User: What is the target, and where does the binder sit on it?

Expert: The target is a helix-turn-helix protein. The site spans its N-terminal helix, the loop that follows, the end of a later helix and a nearby strand.

User: Here are the sequences.

Target: MKYAHEVIDLLAPYPGRQFRMAEIVRYVEPQANGVARQRVHKGVLRVLKSLEEHGQVEIQPAAEAGGFARYSWKVRHQVVANRDRNRDNIGRAFAP

Starting binder: GKEREARRAYLSALLNFLYETQQRLARLARKIKGAKSKKEKKRYLSDFIETLFFMELAIKMIPEALKEEAEEEEGEGEGERRRRRRRRRRRRRQ

What forms the interface?

Expert: Binder helix 1 runs along the target's loop and strand, with F17 against target L51. Helix 2 lays F53, F54, L57 and M61 across the target's N-terminal region. All structures and outcomes here come from a predictive model, so real binding may differ.

User: How does Y10F+A13Y+F53L fare?

Expert: It ranks far worse than the start. Binder Y10 originally hydrogen-bonds to target D9, A13 rests against target W73, and F53 covers target M1 and A4. The variant has no reliable pose. Tyrosine may be too bulky at 13, but the changes cannot be separated.

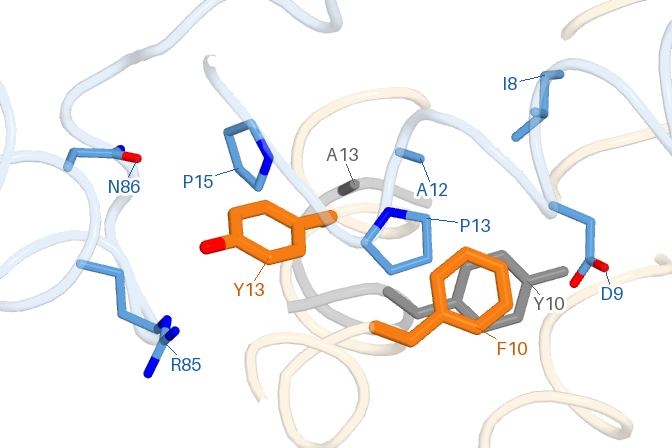
Y10F and A13Y near target D9, A12, P13 and P15, with old side chains gray, new ones orange and target residues blue. Dashes in these pictures mark polar contacts in a single prediction; a bond that most other predictions lack is treated as absent in the text.

User: What about A6S+L18Y+L57P?

Expert: Computed binding drops sharply, and the model cannot place the binder with confidence. In the start, binder A6 touches target Y14, L18 has no regular partner, and L57 sits on target A4 and H5. Proline lacks the backbone NH a helix needs, so it may disrupt helix 2.

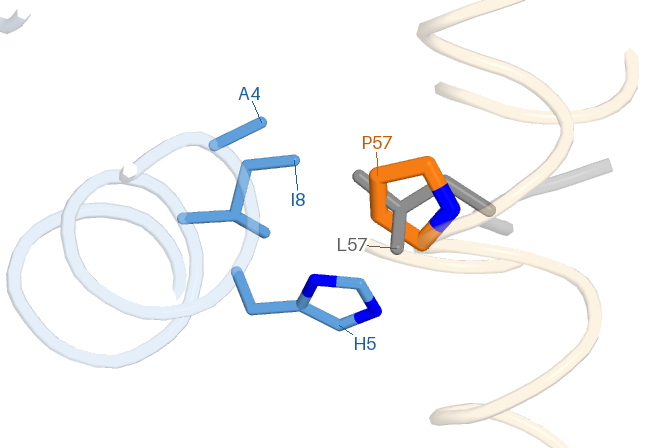
L57P beside target A4, H5 and I8.

User: And A13L+M61Q?

Expert: This design ranks much lower, with no dependable pose. Leucine adds bulk where alanine meets target W73, while glutamine makes the side chain against target H5 and I8 polar. Crowding at binder position 13 is again plausible but unproven.

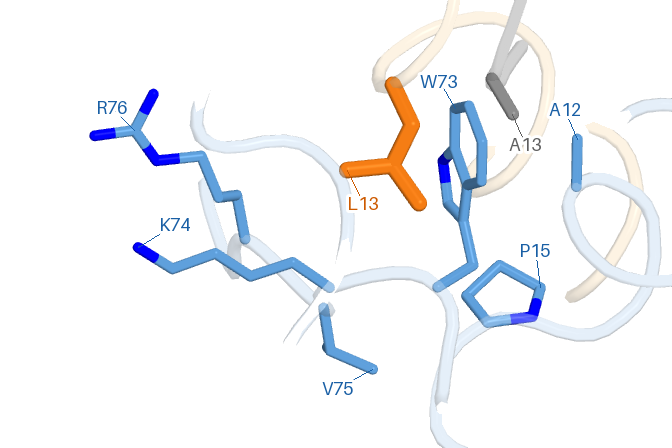
A13L near target A12, P15 and W73.

User: What happens with F17R+D47P+F54I?

Expert: It ranks far worse, and its placement is uncertain. The starting binder's F17 and F54 both press on target L51, so losing the rings probably strips away hydrophobic packing. D47P removes a negative charge near target E53, but puts proline in a helix.

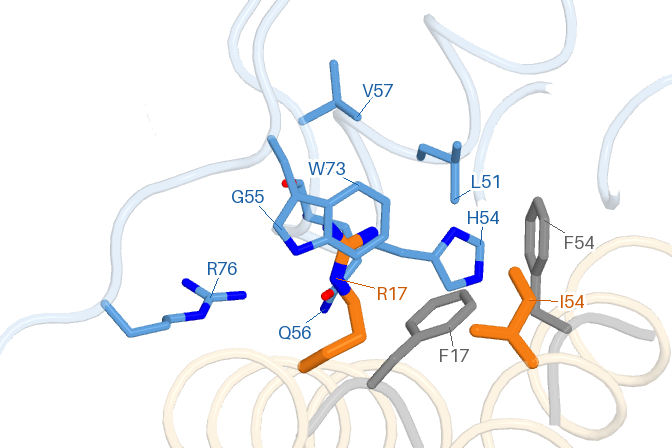
F17R and F54I near target L51, H54 and Q56, with the variant laid onto the earlier pose.

User: How about L15A+N16L+E20W?

Expert: Computed binding goes down a long way. Binder E20 hydrogen-bonds to target Q56 and forms a salt bridge with target R76, whereas tryptophan only leans on R76 in a shifted pose. Position 16 stays marginal and 15 has no lasting contact. Losing the polar pairing may contribute.

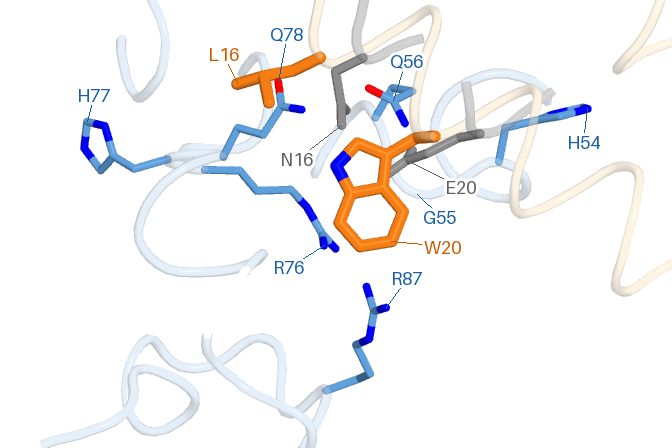
E20W and N16L near target Q56, R76 and H77.

User: What does R89F+R90I do?

Expert: It ranks better and becomes the current lead. Two arginines in the binder's highly charged tail become hydrophobic, and the pose moves. Neither position holds a steady target contact before or after, so the contacts do not explain the gain.

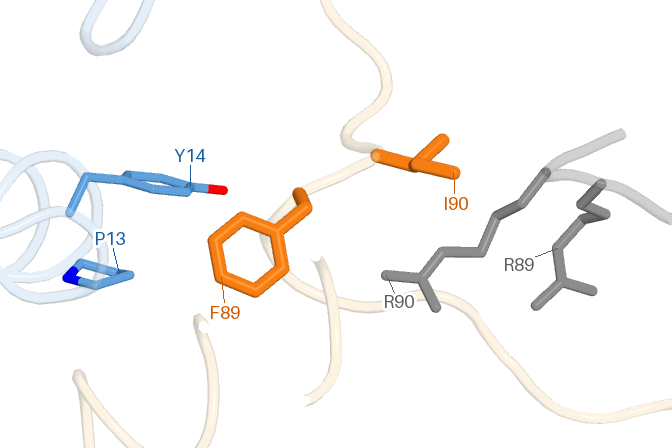
R89F and R90I with target P13 and Y14, the old binder laid onto the new pose.

User: From there, how does Y10F+R85K fare?

Expert: It ranks about level, so the current lead stays. Without the hydroxyl, binder F10 gives up the hydrogen bond to target D9, but keeps its packing and also reaches target I8. Position 85 in the tail stays free. The pose shifts, letting binder E64 hydrogen-bond to target H5. The bond from position 10 appears dispensable.

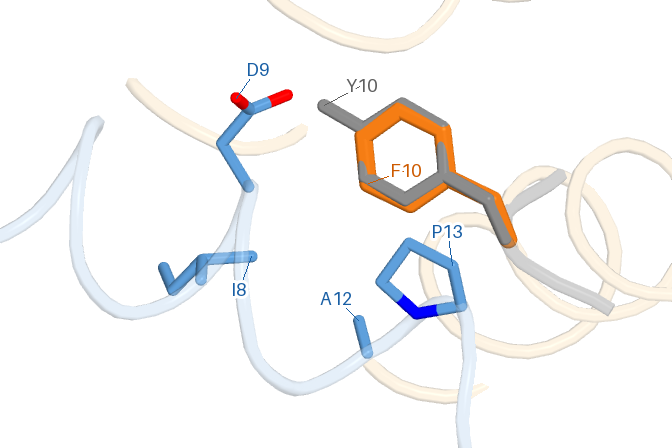
Y10F among target I8, D9, A12 and P13.

User: And Y10R+F53H+L57M?

Expert: That design ranks far below the current lead. Binder R10 forms a salt bridge with target D9 but no longer covers A12. Binder H53 lets go of target M1 and A4, and M57 keeps only target H5. The binder also slips off target P15 and W73. The new charge pair seems a poor trade for so much packing.

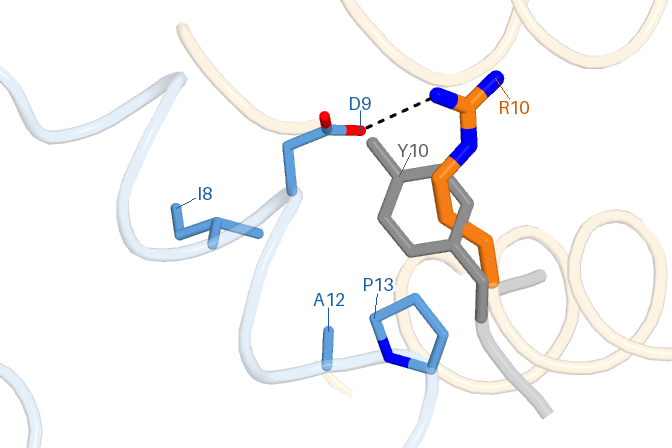
Y10R beside target I8, D9, A12 and P13.

User: What about E50D+E64M?

Expert: Computed binding falls steeply. Binder E50 lies against target M1 and H54 and hydrogen-bonds to target S50, but the shorter aspartate only grazes H54. Binder M64 settles on target H5, the pose shifts, and binder R24 loses its hydrogen bond to target H54. Either change could be responsible.

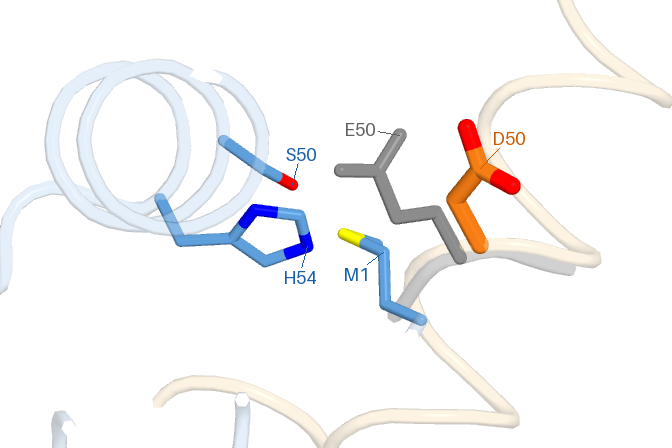
E50D near target M1, S50 and H54.

User: How does Y10F+A13S+M61R do?

Expert: It ranks higher and takes over as the current lead, keeping R89F+R90I. Binder F10 again reaches target I8. Binder S13 stays small and against target W73, while adding hydrogen bonds to W73 and the backbone of target A12. Binder R61 trades packing on target H5 and I8 for a salt bridge with target D9. In the adjusted pose, binder F54 also meets I8.

Y10F makes little difference in its earlier design, which suggests that S13, R61 or the combination supplies the gain.

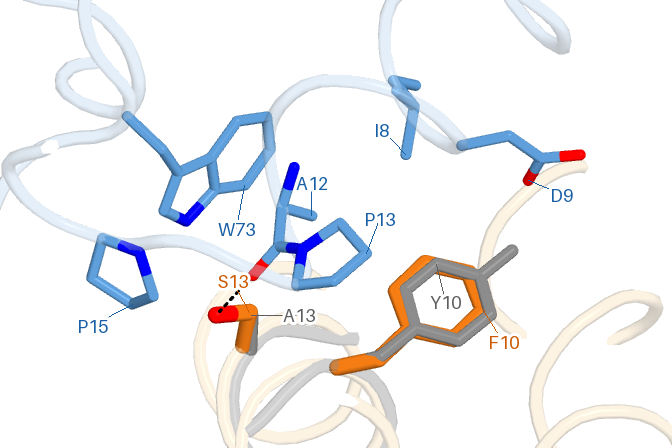
Y10F and A13S among target I8, D9, A12, P13 and W73.

User: What follows from A26G+E50T+E69L?

Expert: The ranking hardly moves, and the current lead stands. Binder positions 26 and 69 have no persistent target contact. Threonine at 50 loses the hydrogen bond to target S50 and only brushes target M1 and H54. Glutamate's contacts therefore look nonessential here, which cautions against blaming their loss alone for the E50D+E64M result.

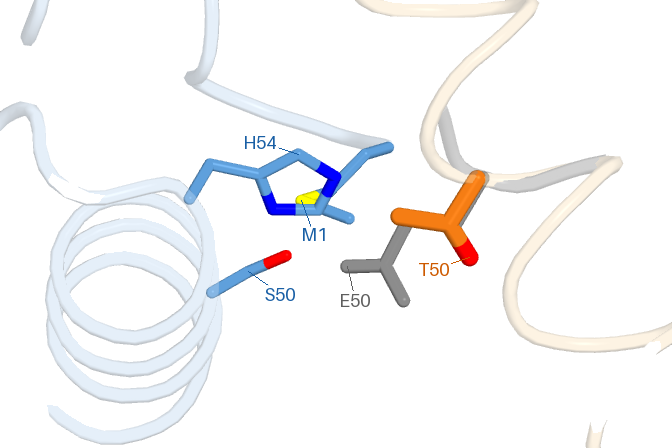
E50T near target M1, S50 and H54.

User: And E80S+R85K+R93N?

Expert: It ranks worse than the current lead. None of these positions initially holds the target, and 80 stays free. In the tail, binder K85 now lies on target Y27 and hydrogen-bonds to its backbone, while binder N93 bonds to target R26. Meanwhile binder F10 loses target I8, and binder E50 nears the like-charged target E53. The tail contacts may come at the main site's expense.

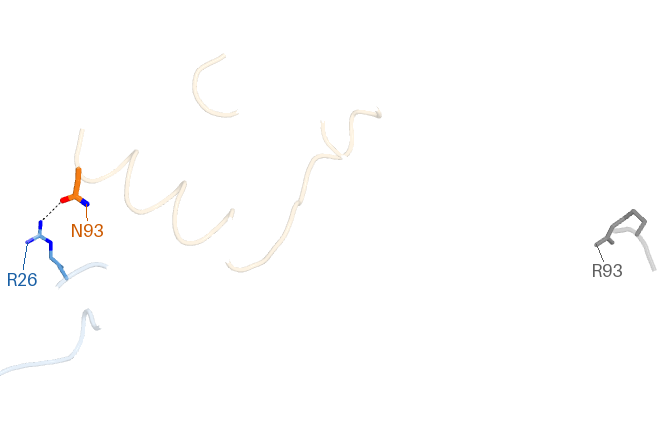
R93N with target R26, the old binder laid onto the new pose.

User: What about R7M+F17W+L57N?

Expert: Computed binding goes down heavily, and no trustworthy pose emerges. In the current lead, binder R7 rests on target P13, F17 fits against target L51, Q56 and W73, and L57 covers target A4, H5 and I8. Tryptophan may be too large, and asparagine is a poor match for a largely nonpolar patch, though neither is tested alone.

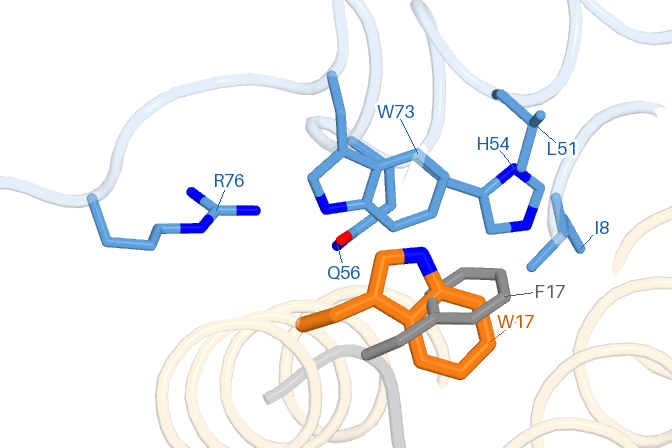
F17W near target L51, Q56 and W73, with the variant laid onto the earlier pose.

User: How does N16Q+E20D compare?

Expert: It ranks about the same and is not carried forward. Binder Q16 lies against target R76 as asparagine does. E20 makes only glancing contact in the current lead, and D20 restores the hydrogen bond to target Q56 and the salt bridge with R76. Possibly offsetting this, binder A9 leaves target P15 and binder E50 approaches target E53.

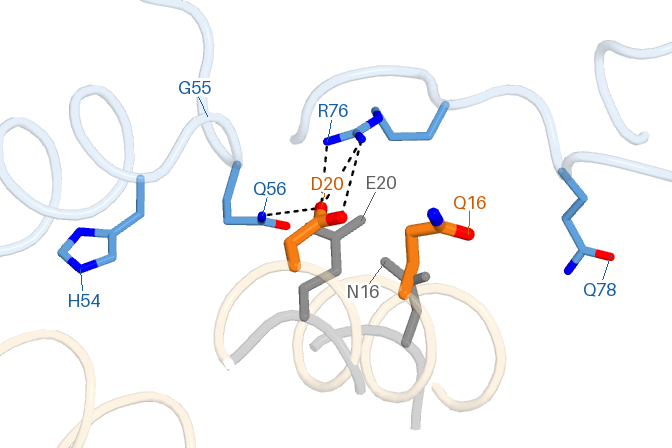
E20D and N16Q near target H54, Q56 and R76.

User: And E40N+R85K?

Expert: Computed binding is essentially unchanged, so the current lead remains. Binder position 40 in helix 2 and position 85 in the tail have no consistent target partner in either form, which fits the outcome.

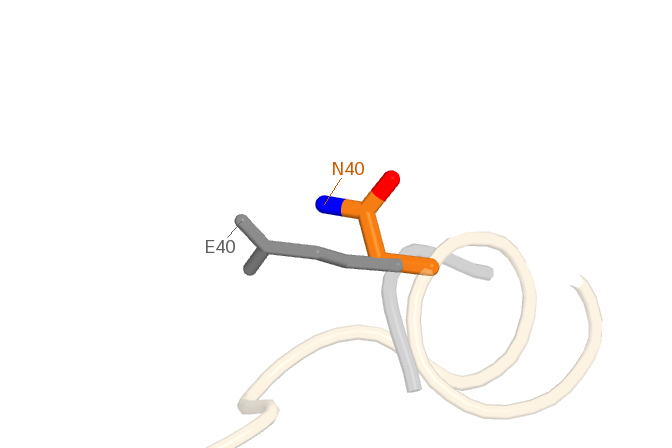
E40N, with no target residue close enough to be drawn.

User: What does E20D+G34N+E50T give?

Expert: It ranks alongside the current lead without replacing it. Binder D20 again pairs with target Q56 and R76, T50 only skims target M1, S50 and H54, and position 34 stays out of contact. Binder F54 loses target I8. These gains and losses may cancel, or each may matter little.

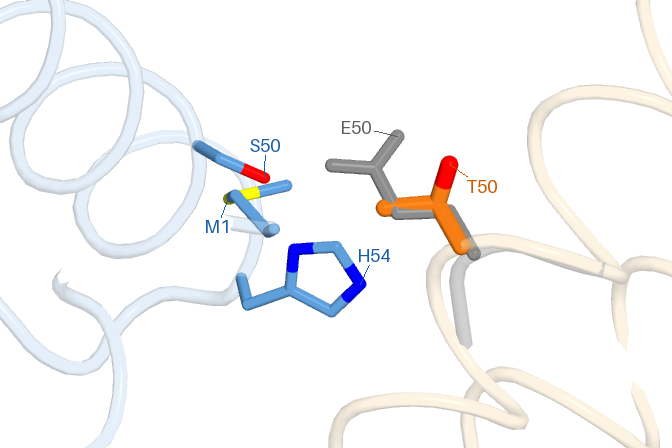
E50T near target M1, S50 and H54, the old binder laid onto the new pose.

User: How about R7W+F53I?

Expert: This design ranks much worse. Binder W7 does not keep arginine's contact with target P13, and I53 loses target A4 and scarcely reaches M1. As the pose shifts, binder A9 leaves target P15 and binder R24 loses its hydrogen bond to target H54. Both replacements are hydrophobic, so shape and reach probably matter too.

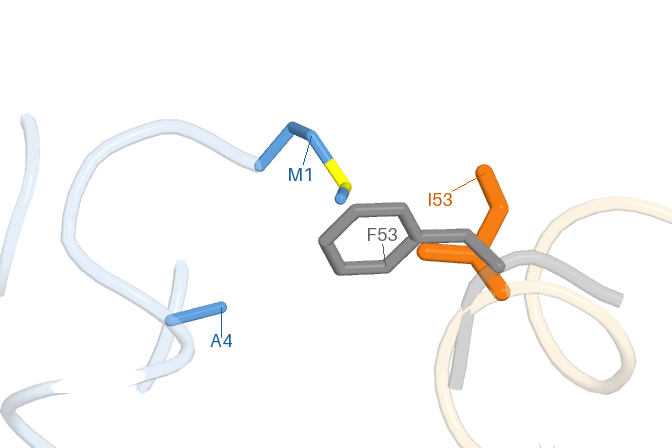
F53I beside target M1 and A4.

User: Which design is best overall?

Expert: The one carrying Y10F+A13S+M61R+R89F+R90I. It ranks far better than the start, and its predicted interface is confident.

Final binder: GKEREARRAFLSSLLNFLYETQQRLARLARKIKGAKSKKEKKRYLSDFIETLFFMELAIKRIPEALKEEAEEEEGEGEGERRRRRRRRFIRRRQ

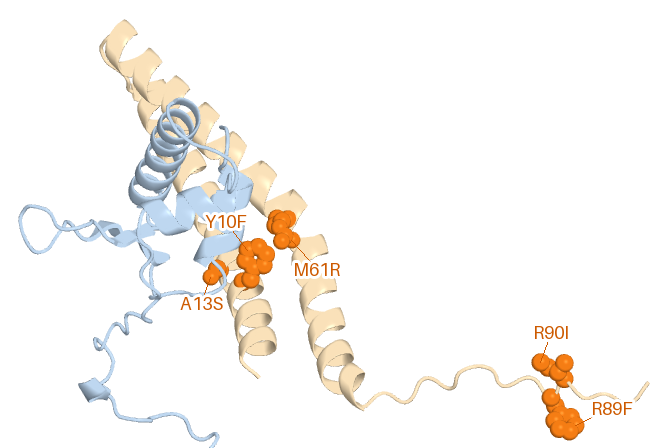
The final complex, with the target pale blue, the binder pale orange and side chains that differ from the start as orange spheres.

User: What does this target want from a binder?

Expert: The predictions favor a hydrophobic core: binder F17 and F54 against target L51, F53 on target M1 and A4, and L57 on target A4, H5 and I8. They also favor an aromatic ring at binder position 10 over target A12 and P13, with R7 beside P13.

Around that core, the best design has a small hydrogen-bonding serine at 13 facing target W73, a positive charge at 61 for target D9, and binder R24 and T51 bonding to target H54. Glutamate or aspartate serves at binder position 20, and glutamate or threonine at 50. The hydrophobic tail pair at 89 and 90 is favored for reasons the contacts leave open.

The predictions argue against bulk at binder position 13, tryptophan at 20, proline within the helices, and replacing the core phenylalanines or L57. Those warnings come from combined changes, so each is an inference. New contacts do not reliably raise computed binding, especially when the central packing loosens.